# Variants of a minibinder against the DsbD N-terminal domain

The target was a bacterial thiol:disulfide interchange protein DsbD N-terminal domain-containing protein.

Target sequence: MGKLLVCSLGCLLWGVSSSVWSQGFSRPDLFENSPTPDLPKLEFQAALVPEITTPGAETELRIQIVIPTGWHIYSIKPADEFGPEPTRLTLLSNHEIVTPLQESPPVRFYDEAFAQELSIHQYGLELRLRIRVALNHPLGYDKIQANLAYQICDNRICAPLQTQILATPIIVQSDS

Starting binder sequence: DEQVSVLYDDNGNRYIFYITPDGDRAAVRLEIYDSDDNVDIWYLVFQRRGDEFVFDKGRFYIRLRLDEDGNLELVEFRNQ

Predicted complex (target, then binder):
């Protein structure tokens, strides 16, 4: 039987409580392997529009994200204080970012996990990032790569920050 | 009114529960630090069951009980 020491308000900003467990925590299920956590998979589609480019030209990376019913992820805008991890897209290729990341409009939602109203995406999210192809980029076929970071929640559980590398073709041609 | 609880297991992991009661529910931020200080942060919504708040989903089974001072006390924690 464990006992918690609770220091409310942080002693009074962040309290500390301890329970003494005679043998630590129970191991996972006694079966051969525990089931994977019940986290949904997001579906992603990435495209460059246009895909055929020239050095120095602008193009747009578009990410379509399908979010399972009952789950949500968050706006690219961070919460005011403490809150969920915002959705982030980090370009891994050496092209120049021309405009700030844009998202389809989020909705306001009272999120019980954070006990506050937050901006979320349900069902779908479109991200757009305008880039300029590096002037020194070799001609031919290549890939644009980006790292997507997100926190996915339903009404009872939010998983730790997840990351996913996305890639889409780019074709760099000479200017003529 | 946020409450904080800290547990340590036999493997050097540290578990920090930030508990915010809200009526018949409690919002809990659970930070799990391993011995190298890598952290996983979970957010859990507990449901009230009598004099306890319970979370039972996925890898976690966790029970909190209201003590005589009005604070929530961890009475069971399983992390699968």
């Amino acid at each position: 039987m464990g006992k918690l020491l609770v220091c409310s308000l942080g002693c009074l900003l962040w309290g500390v409580s301890s329970s003494v467990w005679s043998q630590g925590f129970s191991r996972p299920d006694l079966f051969e392997n525990s089931p994977t956590p019940d986290l949904p998979k997001l579906e992603f589609q990435a495209a460059l529009v246009p895909e055929i480019t020239t050095p120095g030209a602008e193009t747009e990376l578009r990410i379509q994200i399908v979010i399972p019913t009952g789950w949500h992820i968050y706006s690219i805008k961070p919460a005011d204080e403490f809150g969920p991890e915002p959705t982030r897209l980090t370009l891994l290729s050496n092209h120049e970012i021309v405009t700030p990341l844009q998202e389809s409009p989020p909705v306001r939602f009272y999120d019980e996990a954070f006990a506050q109203e937050l901006s979320i995406h349900q069902y779908g999210l479109e991200l757009r990032l305008r880039i300029r192809v590096a002037l020194n980029h070799p001609l031919g076929y290549d890939k644009i790569q980006a790292n997507l970071a997100y926190q996915i929640c339903d009404n009872r559980i939010c998983a730790p920050l997840q990351t996913q590398i996305l890639a889409t073709p780019i074709i760099v041609q000479s200017d003529s | 009114d946020e409450q904080v609880s800290v547990l340590y297991d036999d493997n050097g992991n540290r578990y920090i529960f930030y508990i915010t009661p809200d009526g018949d529910r409690a919002a809990v931020r659970l930070e799990i630090y391993d011995s190298d200080d890598n952290v996983d942060i979970w957010y859990l919504v507990f449901q009230r069951r009598g004099d306890e708040f319970v979370f039972d989903k996925g890898r976690f089974y966790i029970r909190l009980r209201l003590d005589e001072d009005g604070n929530l006390e961890l009475v069971e924690f399983r992390n699968q």

All structures were predicted, and every binding outcome was inferred from them rather than measured.

## D to T at position 10, F to I at position 77

These mutations were expected to leave affinity essentially unchanged, and the starting binder remained the working design. Loop position 10 stayed outside the interface. Binder F77 had rested against target F25, whereas I77 met target L30 and F31 in a shifted pose, apparently an even exchange of hydrophobic contacts.

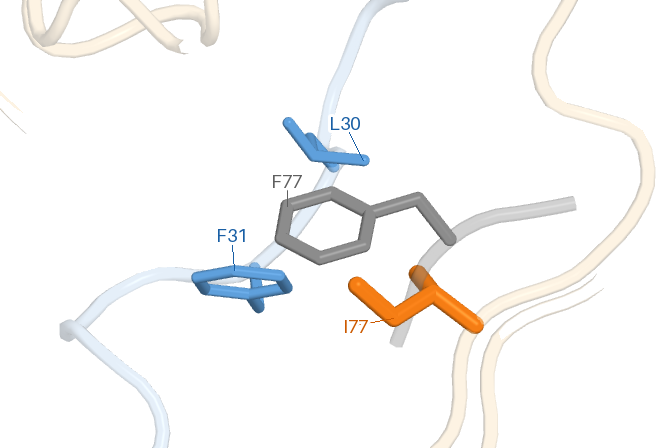
F to I at position 77, old side chain overlaid in gray and new in orange, with target L30 and F31 in blue. Each close-up shows one of several predicted models, with close polar atoms joined by dashes; the text goes by what most predictions agree on, which may be fewer bonds.

## D to I at position 10, Y to E at position 43

This pair was predicted to destabilize the complex severely. Binder Y43 had lain against target F114, Q151 and C158, sharing a backbone hydrogen bond with C158. A carboxylate probably suited that largely nonpolar site poorly, although the variant could not be placed reliably and neither mutation was tested alone.

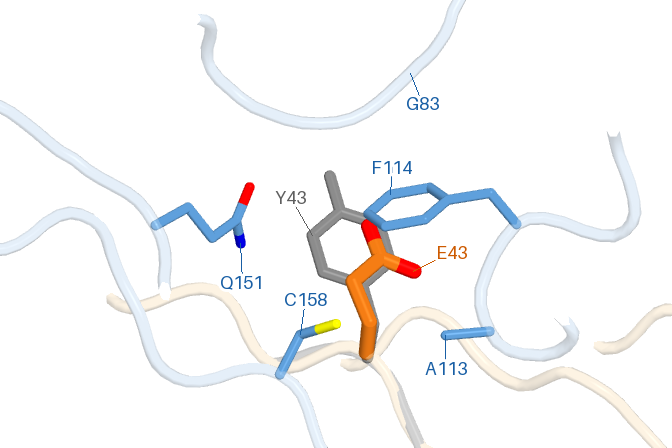
Y to E at position 43, overlaid on the earlier pose near target F114, Q151 and C158.

## L to R at position 44, L to V at position 74

A large reduction in affinity was expected. Binder L44 had contacted target I157, and binder L74 target W21. No dependable pose emerged, but adding charge beside I157 or shortening the side chain near W21 could each have weakened hydrophobic packing.

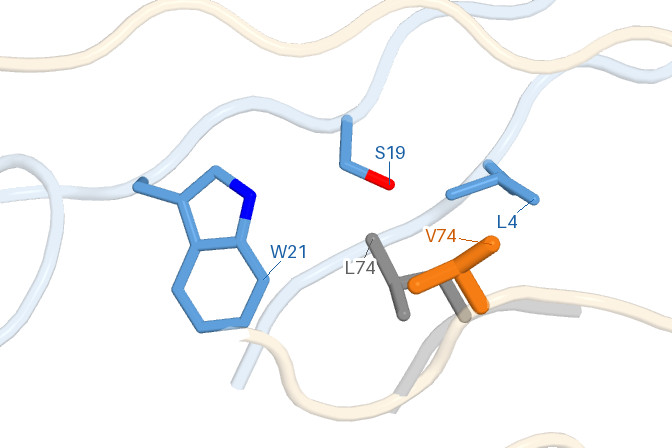
L to V at position 74, overlaid on the earlier pose near target L4, S19 and W21.

## S to E at position 5, R to K at position 25

Predicted to stabilize the complex, both mutations entered the working design. Binder K25 preserved the arginine's salt bridge to target E112, while binder E5 only grazed target V16, where serine had made no lasting contact. The pose shifted, but these contacts did not explain the gain.

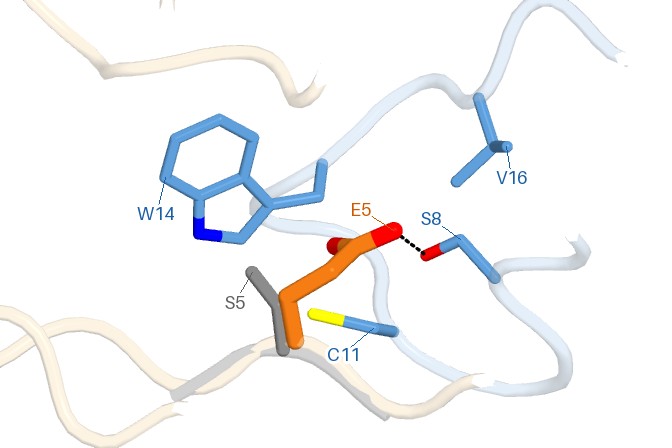
S to E at position 5, with the old binder overlaid, near target W14 and V16.

## F to L at position 60, Q to L at position 80

The two leucines were expected to reduce affinity and were not kept. Binder position 60 lost a marginal contact with target I157, possibly through shorter reach, and position 80 remained unengaged. The shifted pose added a hydrogen bond from binder D22 to target Y110, evidently without compensating.

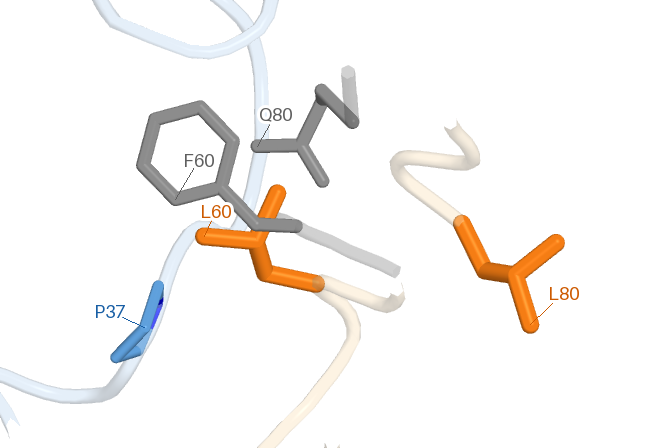
F to L at position 60 and Q to L at position 80, with the old binder overlaid, near target P37.

## E to K at position 5, I to V at position 19

Predicted stability hardly changed, so the working design stood. Binder position 5 lost its slight contact with target V16, and position 19 stayed clear of the target. Tolerance of the charge reversal suggested that position 5 did not require an acid.

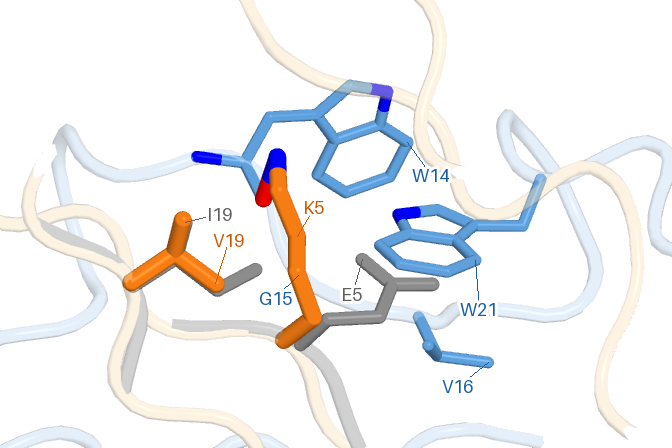
E to K at position 5 and I to V at position 19, with the old binder overlaid, near target V16 and W21.

## G to M at position 58, N to Y at position 79

These mutations were expected to enhance affinity and were carried forward. Binder G58 had offered no side chain, whereas M58 reached target D38, L39 and I157. Binder Y79 gave up the asparagine's faint contact with target L30. The flexible, nonpolar methionine offered a plausible explanation, but its effect was not isolated.

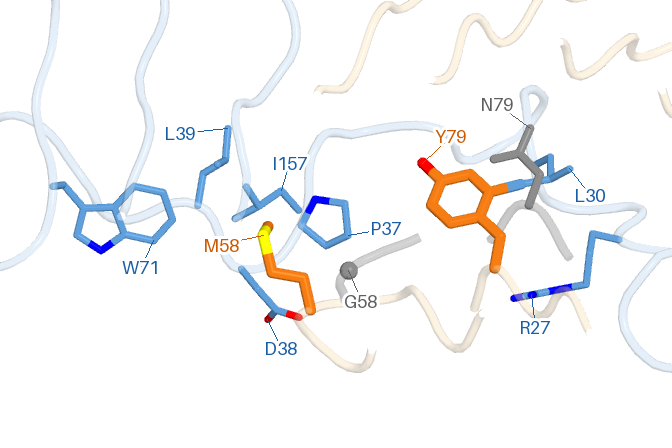
G to M at position 58 and N to Y at position 79, with target L30, D38, L39 and I157.

## N to D at position 11, Y to W at position 33

Strong destabilization of the complex was predicted. Neither original binder residue had steadily contacted the target, and the variant's placement was uncertain, so the contacts left this loss unexplained.

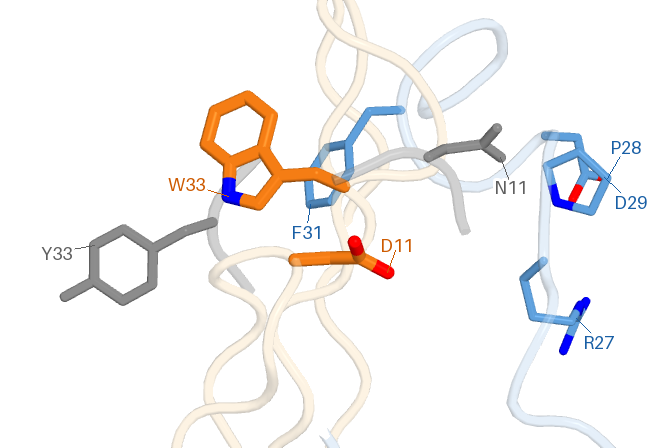
N to D at position 11 and Y to W at position 33, overlaid on the earlier pose near target P28, D29 and F31.

## I to E at position 41, K to R at position 57

This combination was expected to reduce affinity. Binder R57 kept the salt bridge to target D154 and stayed near the like-charged target R156, but lost the lysine's packing against R156 and I157. Binder E41 brought charge to the edge of target C158, A159 and P160. Either mutation may have worsened the nonpolar fit.

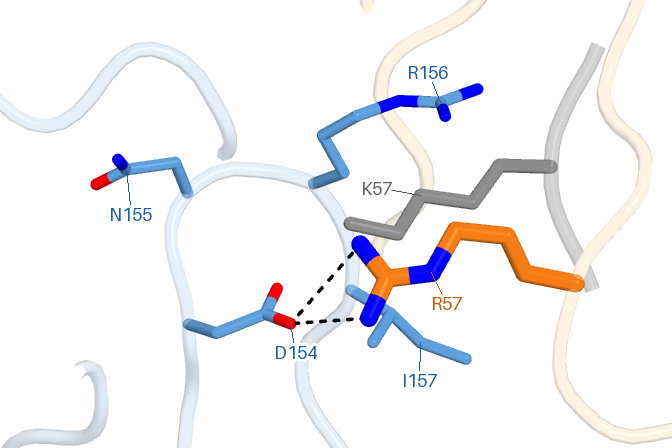
K to R at position 57, with target D154, R156 and I157.

## W to I at position 42, R to Q at position 59

Together these were predicted to destabilize the complex greatly. Binder W42 had covered target I157, A159 and P160; the smaller isoleucine lost A159 while gaining target F31. Binder position 59 released target P37, and binder K57 slipped off target I157. A broad ring may have helped seat this region.

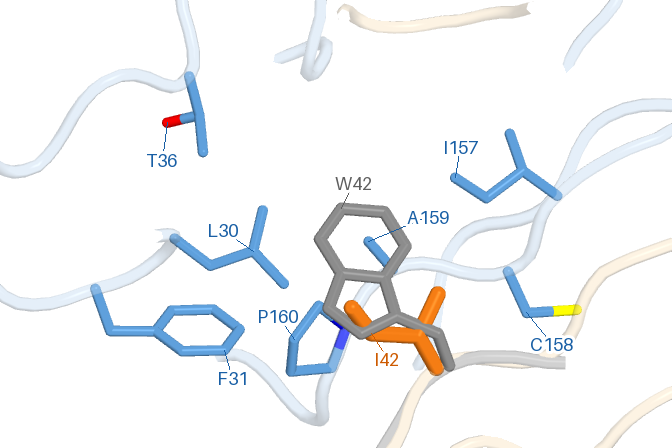
W to I at position 42, with target F31, I157, A159 and P160.

## Y to I at position 15, Y to I at position 43

Replacing both tyrosines was expected to reduce affinity sharply. Binder I43 retained contact with target F114 and the backbone hydrogen bond to target C158, but exchanged target F82 for A113. Binder I15 newly met target F31. Backbone pairing thus seemed insufficient, and lost aromatic packing may have contributed.

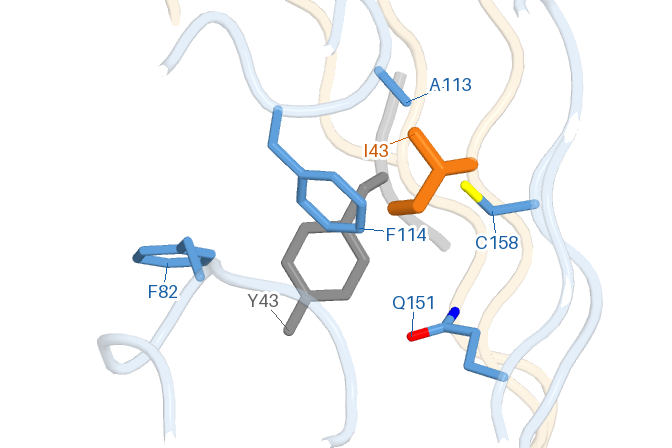
Y to I at position 43, with target F82, A113, F114 and C158.

## L to E at position 44, R to M at position 59

The complex was predicted to be heavily destabilized, and no trustworthy pose resulted. Binder L44 had adjoined target I157, and binder R59 target P37. Variants with either charge at position 44 had now fared badly, consistent with a hydrophobic requirement, though each carried another mutation.

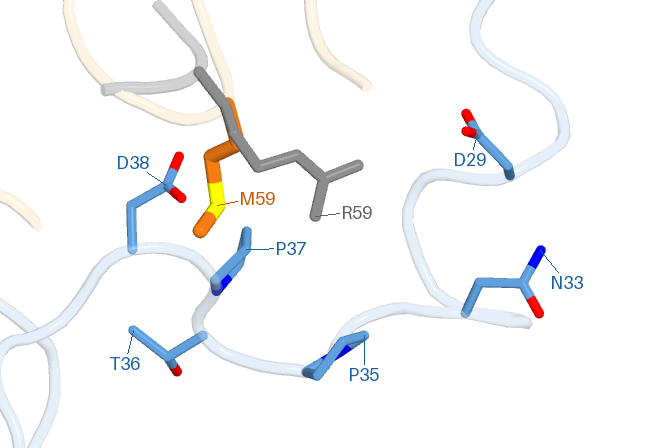
R to M at position 59, overlaid on the earlier pose near target T36, P37 and D38.

## D to E at position 40, Y to H at position 43

Reduced affinity was expected for this variant. Binder E40 kept target P160 and added F31. Binder H43 held target F114 and C158 but lost F82, suggesting that a smaller, more polar ring replaced tyrosine incompletely.

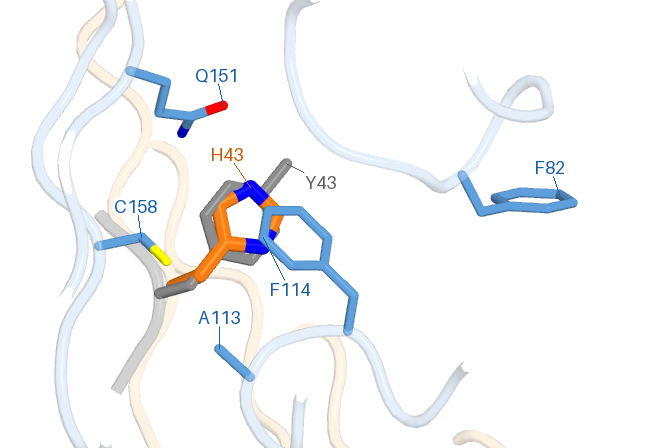
Y to H at position 43, with target F82, F114 and C158.

## I to L at position 32, W to Y at position 42

This pair was predicted to destabilize the complex. Binder Y42 kept the tryptophan's partners and added target P37, while binder L32 gained target L30. The contacts did not account for the decline, although tyrosine offers less nonpolar surface than tryptophan.

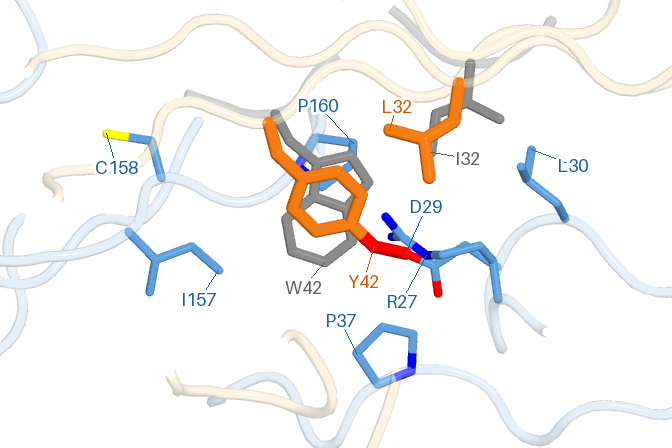
I to L at position 32 and W to Y at position 42, with target L30, P37, I157 and P160.

## D to G at position 40, Y to F at position 79

Expected affinity stayed about level, and neither mutation was retained. Binder G40 only brushed target P160, against which aspartate had rested, while binder F79 gained target F25 and L30. New hydrogen bonds from binder V39 and W42 to the backbone of target E32 and L30, respectively, may have helped offset the loss.

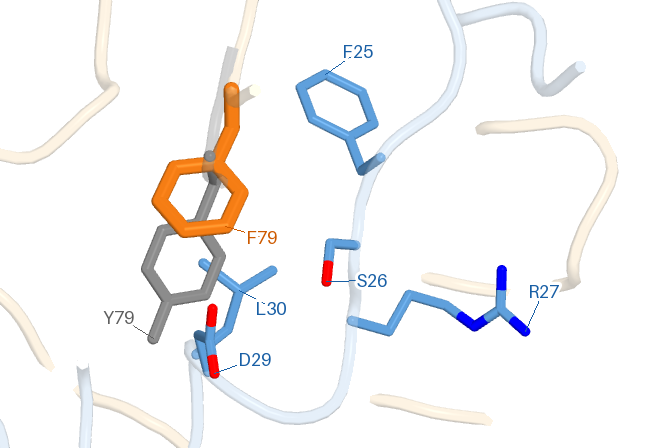
Y to F at position 79, with target F25 and L30.

## A to R at position 27, R to Y at position 78

These mutations were predicted to stabilize the complex and joined the working design. Binder A27 had skimmed target E112 and A113; the longer arginine lay against target A113 and A115. Binder R78 had scarcely reached target R27, whereas Y78 hydrogen-bonded to it and nestled against target R27, P28 and F31. Replacing a like charge with an aromatic ring plausibly helped, though neither mutation was isolated. In the shifted pose, binder Y61 also met target P28 and F31, and binder D56 formed a salt bridge with target R156.

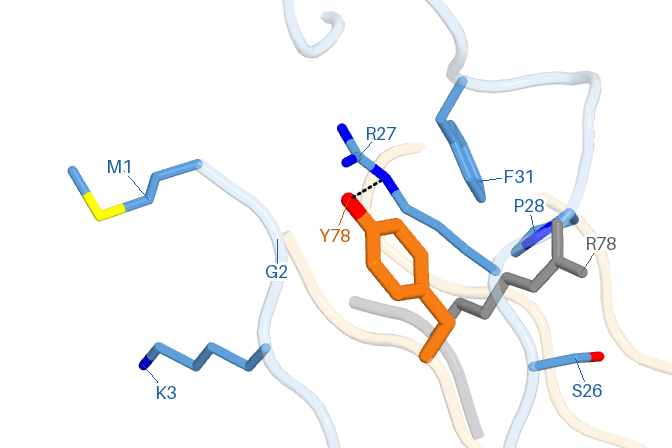
R to Y at position 78, with the old binder overlaid, near target R27, P28 and F31.

## Final design and predicted preferences

The last variant ranked best overall, with far higher predicted affinity than the start. It carried the new residues E5, K25, R27, M58, Y78 and Y79.

Final binder sequence: DEQVEVLYDDNGNRYIFYITPDGDKARVRLEIYDSDDNVDIWYLVFQRRGDEFVFDKMRFYIRLRLDEDGNLELVEFYYQ

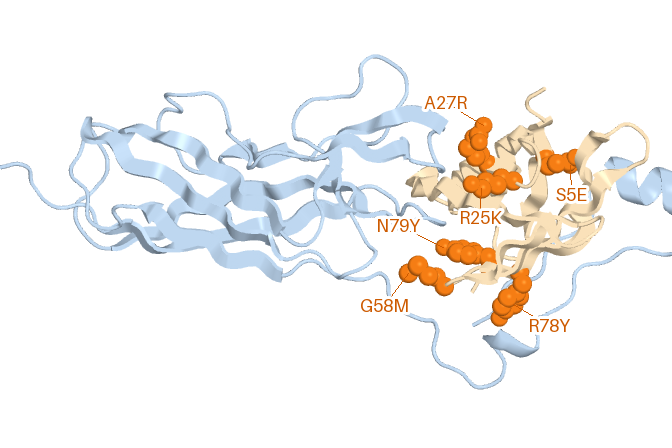
The final complex, with the target pale blue, the binder pale orange and mutated side chains as orange spheres.

The predictions favored a binder strand paired with the target, with backbone hydrogen bonds from binder Y43 and V45 to target C158 and R156. Along it, they favored tryptophan at 42 over target I157, A159 and P160, tyrosine at 43 against target F114, and leucine at 44. Binder L44, F55, M58 and F60 surrounded target I157 with nonpolar surface.

Around this core, the preferred model paired binder K25, D56 and K57 with the opposite charges of target E112, R156 and D154, and set aromatic binder Y61 and Y78 against target P28 and F31. Although mutations always came in pairs, the predictions argued against charge at binder positions 41, 43 and 44, smaller side chains at 42, 43 and 60, and arginine at 57.